The target is an FeS cluster biogenesis domain-containing protein from Bacillaceae.

Target sequence: MVFEISQSAANFYKNEFDLQNNEAIRLFVRGAEGFFLGVEKGELEQEAHIFEMNGVKFFINENDLWHFEGKKLDFCSKSEAMILS

Starting antibody Fv, with VH and VL each numbered sequentially: VH: QVQLVQSGAEVKKPGSSVKVSCKASGGSFLITAISWVRQAPGQGLEYLGWIDPLMRTEKYNEKFKGRVTITADKSTSTAYMELSSLRSEDTAVYYCARGPEDDNYLNGLEYWGQGTMVTVSS VL: DVVMTQSPLSLPVTLGQPASISCRSSQSLLDKDGDYLLYWFQQRPGQSPRRLIYKASNRSSGVPDRFSGSGSGTDFTLKISRVEAEDVGVYYCMQSLYFPYTFGQGTKLEIK

Here is the predicted structure of the unmutated complex.
């Protein structure tokens, strides 16, 4: 699986979430139509794909991988927008 | 802790536009979507659309396509819903709503604004 | 659009008695994670809606345990084990699996 999380994206979520020791950030597809990024705190699952940037753990569960393959999650601080492309 | 405070009631003529504001406080404005729902007098609830301020994306119920615009202003933590080409059947209470930060978007009608009555009359 | 059908539309109940409200969807509400994206809201007279139940069976914070949700697939139920005077209002189910998200017609609960 090829997927990247930029330092700026990781820093954005690090500042927005109060993570506990075993918590990470789940990235997922919301709804049946799969049109937007879901983000939530969660605990790592056995079959999750794990990504770490700047000490923040992100995970994508198997059922969501198709949406993230070959993409990068990036936060543009100038426009203050999160981009998945 | 999370509060959504909406702008006051409006009386409008047919063919005009209305813009309702929804100021969020408590919790993070950028990591949850803001939804808009309306309720005509004595009627049920109808979903208008949502905005994701962080991703800068929005989605509208096709019933209102071309008449509804939903925007957000990060600096004031305020979402807006604008409805154009008003008709008498648009008379309703308009609500904003959002979810808790950990279960964003669609589980996300946990917090509701107080509602804004929009009356369209000739 | 997914049609949400509530039954009954009017529900007069004696204080202290149970109440049950049915909601049926025109399509399964099971998502890819095994959750049913079905929600219940209460709207007391003159107030904004309040979420009672999320994902079919989970009570929202601050909701009394006399409220419970159940169901699967297309058939869902909200139960109130013992109706209190403060429970008067209109109850709505909502689905959030398929956009546009849609509500049932509402069930008006009244005390006899």
């Amino acid at each position: 699986m090829v997927f990247e999380i930029s330092q700026s994206a990781a820093n954005f979520y690090k500042n927005e979430f109060d993570l506990q020791n075993n918590e990470a950030i789940r990235l997922f597809v919301r709804g049946a139509e799969g049109f937007f990024l879901g983000v939530e705190k969660g605990e790592l699952e056995q079959e999750a794909h794990i990504f770490e940037m700047n000490g923040v753990k992100f995970f994508i569960n198997e059922n969501d991988l198709w949406h993230f393959e070959g993409k990068k999650l990036d936060f543009c601080s100038k426009s203050e927008a999160m981009i998945l492309s | 802790q999370v509060q959504l405070v909406q702008s006051g009631a409006e009386v409008k003529k047919p063919g005009s536009s209305v813009k309702v504001s929804c100021k969020a406080s408590g919790g993070s404005f950028l990591i949850t979507a803001i939804s808009w729902v309306r309720q005509a007098p004595g009627q049920g609830l109808e979903y208008l659309g949502w905005i994701d301020p962080l991703m800068r994306t929005e989605k509208y119920n096709e019933k209102f396509k071309g008449r509804v615009t939903i925007t957000a202003d990060k600096s004031t933590s305020t979402a807006y819903m604008e409805l154009s080409s008003l008709r008498s059947e648009d008379t309703a209470v308009y609500y904003c709503a959002r979810g808790p930060e950990d279960d964003n978007y669609l589980n996300g009608l946990e917090y509701w604004g107080q509602g804004t009555m929009v009356t369209v009359s000739s | 659009d997914v049609v949400m059908t509530q039954s009954p539309l009017s529900l007069p109940v004696t204080l202290g008695q149970p109440a049950s409200i049915s909601c049926r969807s025109s399509q399964s509400l099971l998502d890819k994670d095994g959750d049913y994206l079905l929600y219940w809201f209460q709207q007391r007279p003159g107030q904004s809606p309040r979420r009672l139940i999320y994902k079919a069976s989970n009570r929202s914070s601050g909701v009394p345990d006399r409220f419970s949700g159940s169901g699967s697939g297309t058939d869902f139920t909200l139960k109130i084990s013992r109706v209190e005077a403060e429970d008067v209002g209109v109850y709505y189910c909502m689905q959030s699996l398929y956009f546009p998200y849609t509500f049932g017609q509402g069930t008006k609960l009244e005390i006899k």

All structures and binding effects described here are computed predictions, not measurements.

Step 1 introduces VH D102G in CDR-H3. The variant's predicted grip on the target tightens, and it becomes the baseline. The aspartate only grazes target E40 and K41, and the glycine makes no steady contact in this model. Neighbouring VH D103 no longer sits close to target E40, so the gain may come from easing repulsion near that acidic residue or from letting the loop settle differently.

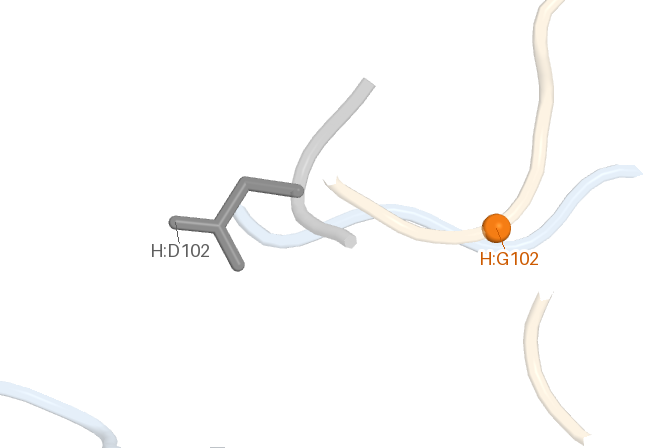
VH D102G, with the old binder laid onto the new pose, the old side chain gray and the new residue orange; target residues, blue in close-ups, are too distant to appear. The close-ups each come from a single predicted structure, whose polar contacts are dashed; a bond that most other predictions lack is treated as absent in the text.

Step 2 makes VH R56H in CDR-H2. The binder's modelled hold is essentially unchanged, and the baseline stays. Histidine keeps the contact with target A81 but loses the arginine's hydrogen bond to the backbone of target S79, which suggests that this bond contributes little.

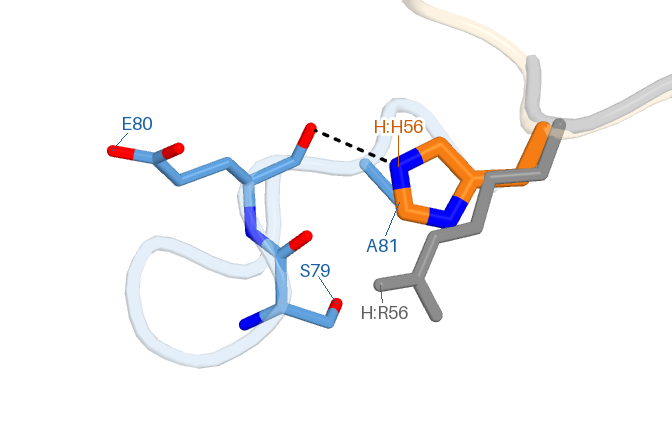
VH R56H beside target S79, E80 and A81.

Step 3 combines VH A33P, L54H and L106F. This binder is a weaker predicted hit than the baseline and is set aside. VH L54, in CDR-H2, nestles among target F12, Y13, F75 and M82. Histidine keeps the backbone hydrogen bond with M82 and adds a bond to Y13, but loses F75. In CDR-H1, VH P33 skims target R30 as alanine does, while in CDR-H3, VH F106 meets target F28 more loosely than leucine. The pose also shifts. A polar ring in a hydrophobic pocket is a plausible cost, but no substitution is isolated.

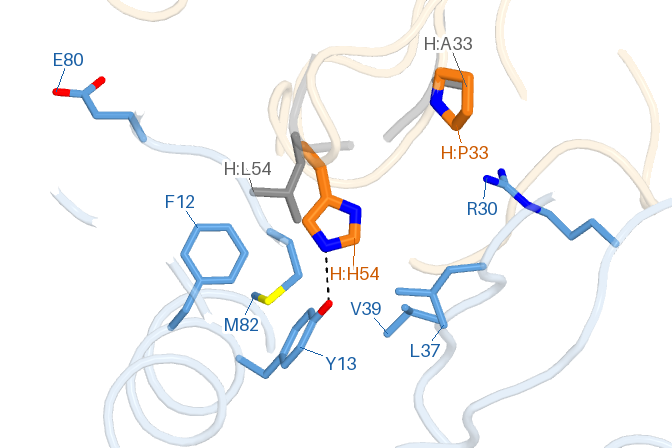
VH L54H and A33P with target residues including F12, Y13, R30 and M82.

Step 4 places VL F99L in CDR-L3. The computed grip neither tightens nor loosens, so phenylalanine stays. It only brushes target E33, whereas leucine rests against target F36. VH L106 also moves from target F28 to F36, and the rearrangement brings no evident net benefit.

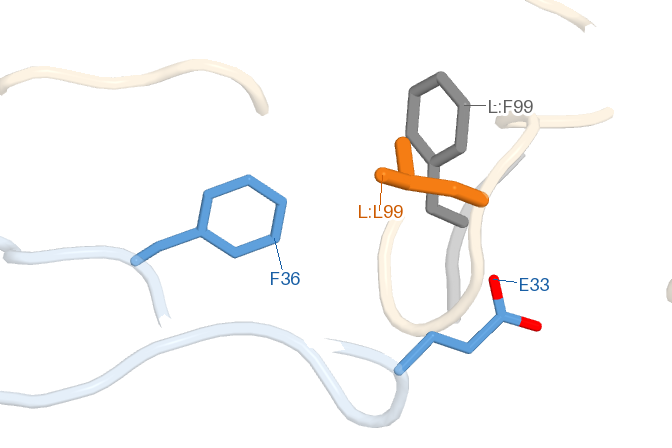
VL F99L near target E33 and F36.

Step 5 joins VH L54E and M55N with VL K32L. The binder's predicted hold is far weaker, and the variant is dropped. In the baseline, VH L54 fills its hydrophobic pocket, VH M55 lies against target L37 and M82, and VL K32 in CDR-L1 forms a salt bridge with target D64. The variant cannot be placed reliably on the target, so its contacts are unknown. Making the hydrophobic pair polar and removing the lysine's charge could each contribute.

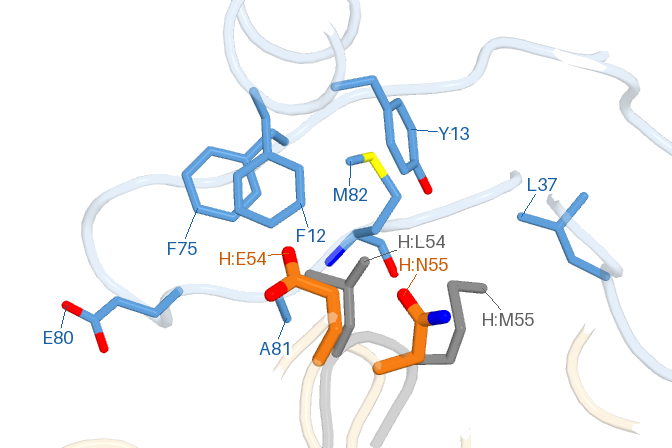
VH L54E and M55N laid onto the earlier design's pose, with target residues including F12, Y13, L37, F75 and M82.

Step 6 makes VH D103V in CDR-H3. The result is a predicted hit comparable to the baseline and is not kept. In the baseline model, the aspartate forms a salt bridge with target R30. Valine instead leans on target E40, while the backbone of VL F99 gains a hydrogen bond to target E33 and VH L106 leaves target F28. These gains and losses may roughly cancel.

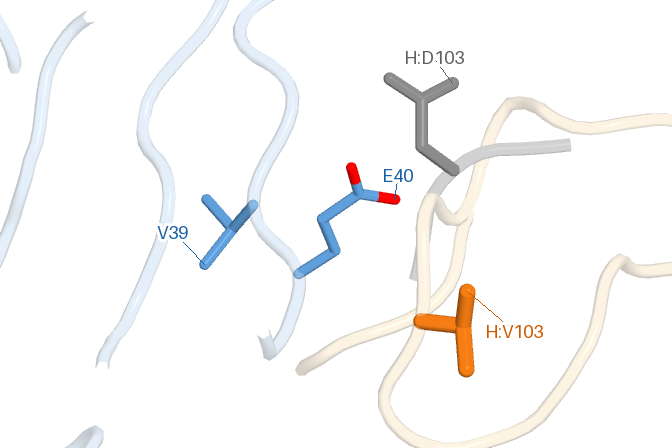
VH D103V near target V39 and E40, with the old binder laid onto the new pose.

Step 7 introduces VH R56E. The modelled grip tightens, and the substitution joins the baseline. Like histidine, glutamate keeps the contact with target A81 and gives up the bond to S79. In addition, VH L30 now reaches target E80. The glutamate forms no salt bridge, so its own contacts do not explain the gain, although a small adjustment of the neighbouring loops might.

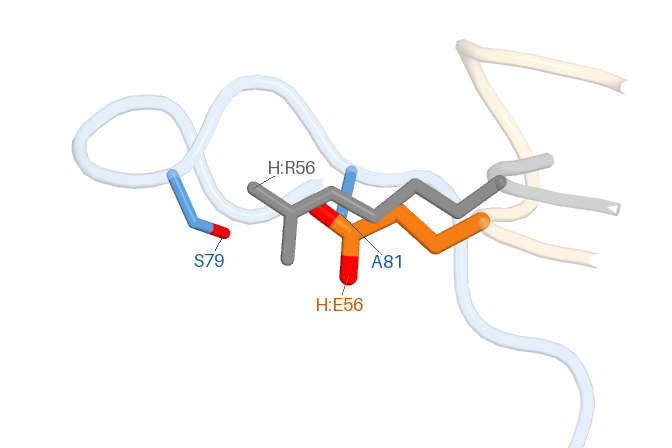
VH R56E beside target S79 and A81.

Step 8 makes VL Y98H in CDR-L3. The binder's expected hold is about the same, and tyrosine stays. The tyrosine lies against target A32, whereas histidine only skims A32 and E33. The contact between VH L30 and target E80 also disappears, suggesting that neither interaction is decisive.

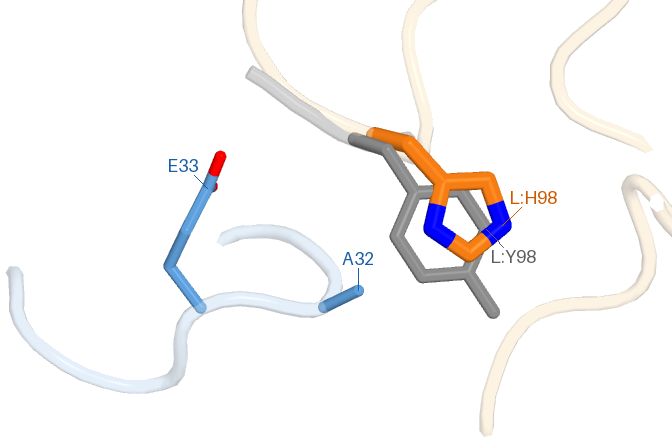
VL Y98H next to target A32 and E33.

Step 9 combines VH E56V and N104G with VL K32S. This binder is a weaker computed hit, so the baseline stands. VH V56 has little contact with target A81, and VH G104 in CDR-H3 replaces the asparagine's glancing contacts with a backbone hydrogen bond to target E40. VL S32 bonds through its backbone to target N63 and avoids the like charge of R26, but lacks the lysine's salt bridge with D64 and its contacts with V29. Those losses and the removal of the favorable VH E56 are plausible causes that cannot be separated.

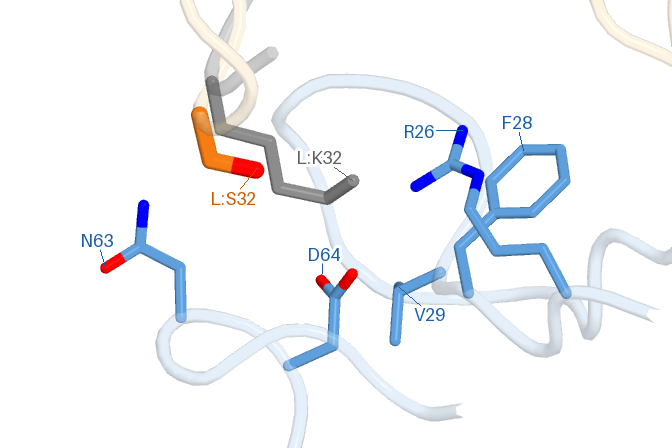
VL K32S among target R26, F28, V29, N63 and D64.

Step 10 introduces VH L106W. The predicted grip neither tightens nor loosens, and the baseline is retained. Leucine here touches target R30 and F36, while tryptophan keeps only R30. The position appears to have room for a large ring without profiting from it.

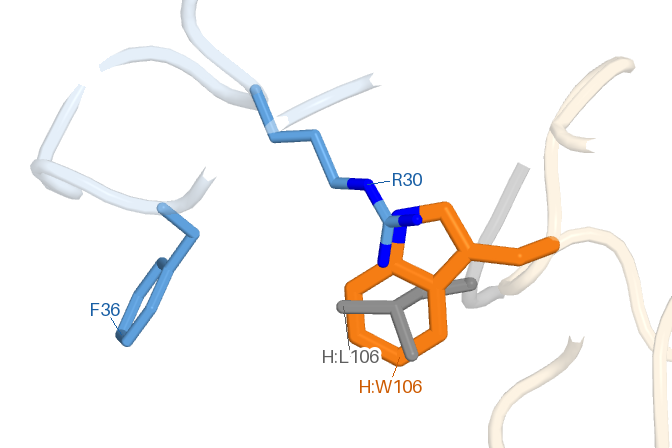
VH L106W with target R30 and F36.

Step 11 makes VH L54Y. The binder's modelled hold is far weaker, and leucine stays. Tyrosine preserves the contact with target F12 and F75 and the backbone bond with M82, but loses the packing against Y13 and M82. It touches target E80 instead, which VH L30 no longer reaches. The longer, rigid side chain probably cannot seat itself in a pocket that suits branched leucine.

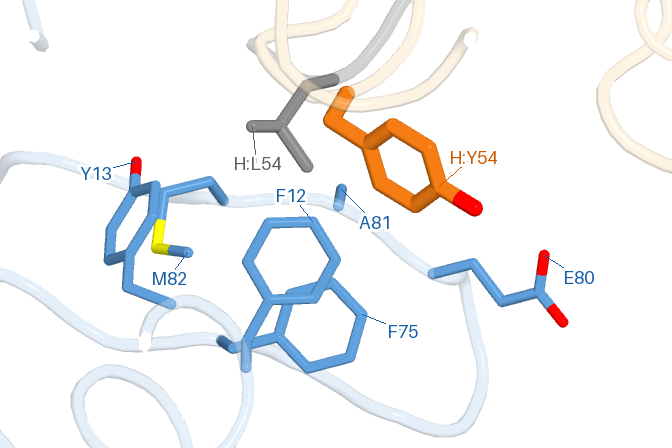
VH L54Y among target F12, Y13, F75, E80, A81 and M82.

Step 12 combines VH T32Y, D103S and Y105F. This binder is a stronger predicted hit than the baseline, and all three substitutions carry forward. VH position 32, in CDR-H1, has no stable target contact before or after. In CDR-H3, VH S103 lightly touches target V39 and E40, removing a negative charge that the baseline model places near E40. VH F105 settles against target R30, which the tyrosine only grazes. Less repulsion and closer packing are both plausible, though neither is isolated, and removing the same charge with valine in step 6 brings no gain.

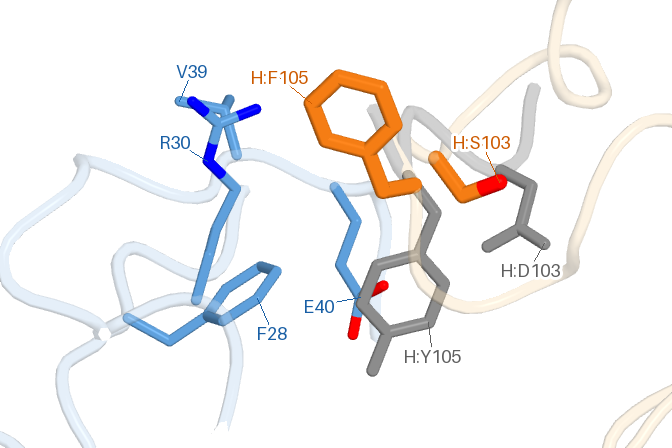
VH D103S and Y105F with target F28, R30, V39 and E40.

Step 13 places VL D33W in CDR-L1. The computed grip loosens, and the substitution is discarded. The aspartate forms a salt bridge with target R26 and a hydrogen bond to N63, despite lying near acidic D64. Tryptophan exchanges these for contacts with target V29, R30 and D64, including a hydrogen bond to D64, while VL K32 loses its contacts with V29. The added bulk apparently does not make up for the disrupted polar network.

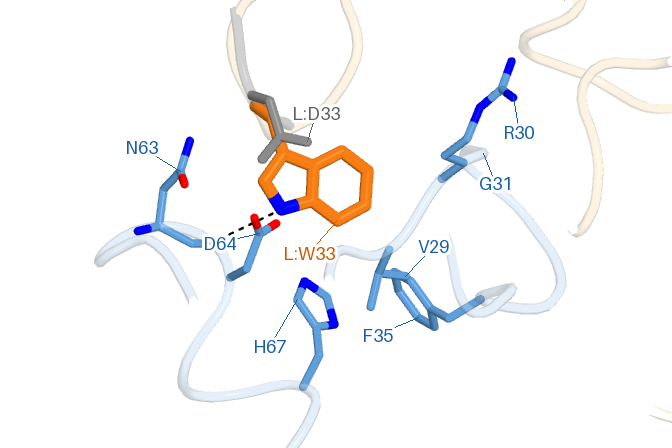
VL D33W with target residues including V29, R30, N63 and D64, with the old binder laid onto the new pose.

Step 14 makes VH L54W. The binder's predicted hold is far weaker, and the baseline stays. Like tyrosine, tryptophan touches target F12, F75 and E80 and keeps the backbone bond with M82, but no longer fits against Y13 or M82. VH L30 again loses target E80. Since tryptophan is amply hydrophobic, size and shape seem to be the limit.

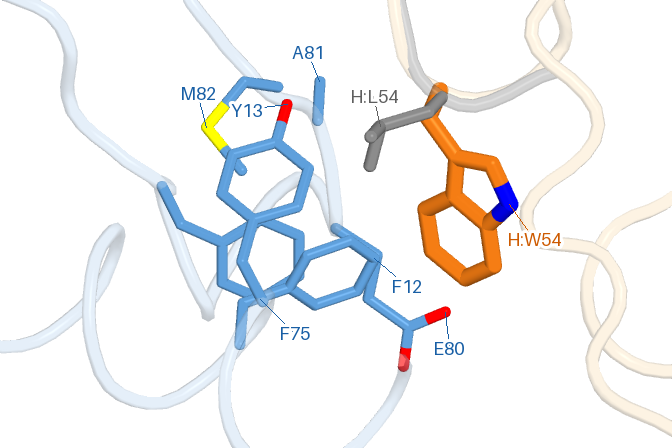
VH L54W among target F12, Y13, F75, E80, A81 and M82.

Step 15 introduces VH L106K. This binder is modelled as a hit comparable to the baseline and is not kept. Lysine gives up the leucine's contact with target F28 and approaches the like charge of R26, and VL K32 loses its packing against target V29. New contacts may compensate, as VH E101 meets target K41 and VL Y101 hydrogen bonds to target E33.

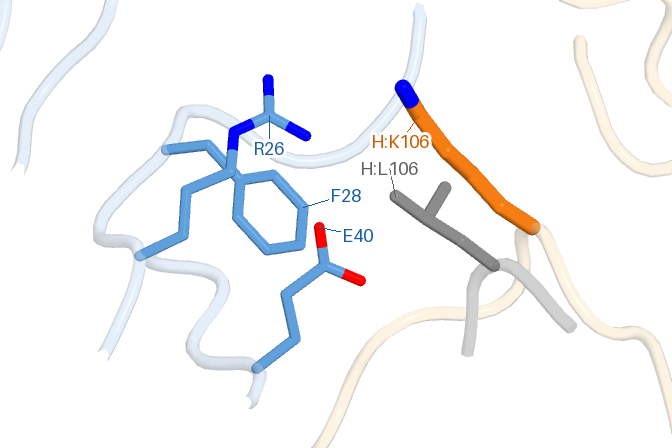
VH L106K near target R26, F28 and E40.

Step 16 makes VH L106P. The predicted grip tightens, and this variant becomes the baseline. Proline rests against target R30 instead of F28. Nearby, VH S103 closes onto target E40, and VH N104 gains hydrogen bonds to target R30 and the backbone of L37, although VL K32 loses its contacts with target V29 and N63. Because tryptophan and lysine make little difference here, the benefit may come from proline restricting the backbone and shaping CDR-H3 to fit the target strand.

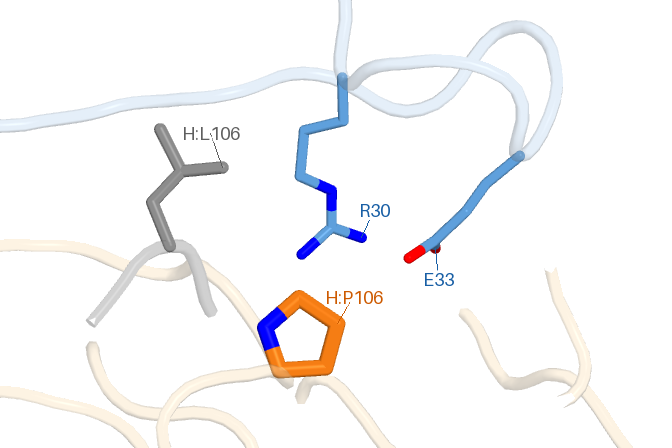
VH L106P with target R30 and E33, with the old binder laid onto the new pose.

Step 17 combines VH S28A and L54Y with VL Y101H. The binder's computed hold is far weaker, and none is kept. VH A28 in CDR-H1 loses the serine's hydrogen bond to target E16, and VL H101 in CDR-L3 trades a bond to target E33 for contact with F35. VH Y54 loses packing against target Y13, A81 and M82. New contacts elsewhere with target F35, F36 and E40 do not rescue the variant. Step 11 suggests that VH L54Y could account for much of the decline, but the effects of the other substitutions are unresolved.

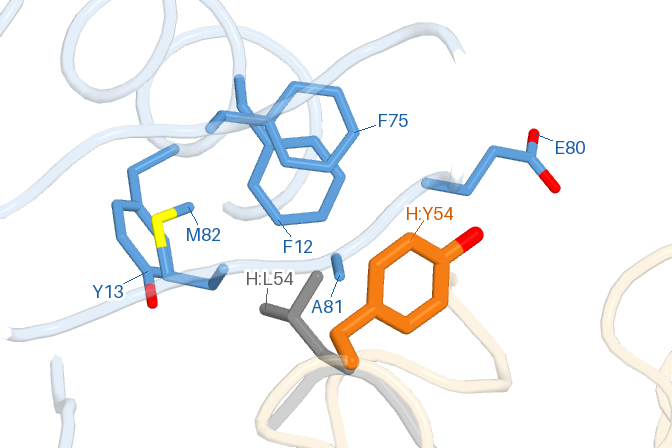
VH L54Y in the combined variant, with target F12, Y13, F75, E80, A81 and M82.

The best design overall is that of step 16, which carries VH T32Y, R56E, D102G, D103S, Y105F and L106P with an unchanged VL. Its predicted binding ranks far above that of the start, and its interface is modelled with confidence.

Final sequence: VH: QVQLVQSGAEVKKPGSSVKVSCKASGGSFLIYAISWVRQAPGQGLEYLGWIDPLMETEKYNEKFKGRVTITADKSTSTAYMELSSLRSEDTAVYYCARGPEGSNFPNGLEYWGQGTMVTVSS VL: DVVMTQSPLSLPVTLGQPASISCRSSQSLLDKDGDYLLYWFQQRPGQSPRRLIYKASNRSSGVPDRFSGSGSGTDFTLKISRVEAEDVGVYYCMQSLYFPYTFGQGTKLEIK

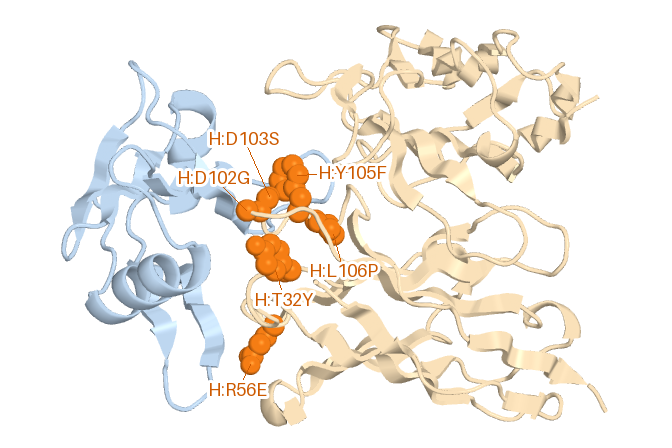
The whole final complex, with the target pale blue, the binder pale orange and the side chains that differ from the start as orange spheres.

The predictions most clearly favor leucine at VH 54, enclosed by target F12, Y13, F75, A81 and M82 and bonded backbone to backbone with M82. VH L30, I31 and M55 extend this hydrophobic patch. Large aromatics at VH 54 are strongly disfavored, and polar replacements, tested only in combinations, also fare poorly. At VH 56, glutamate is preferred to arginine or histidine.

In CDR-H3, the predictions favor a less acidic loop that follows the target strand from L37 to K41. This means glycine at VH 102 and proline at VH 106, with VH N104 supplying hydrogen bonds and VH F105 lying against target F28 and R30. VH S103 and F105 are supported only as a group with VH Y32.

On VL, the models favor keeping K32 and D33 opposite target D64 and R26, although the evidence for the lysine comes from combined substitutions. VL 98 and 99 tolerate the replacements tried. The main changes to avoid are disrupting this charged pair and putting bulk or polarity at VH 54.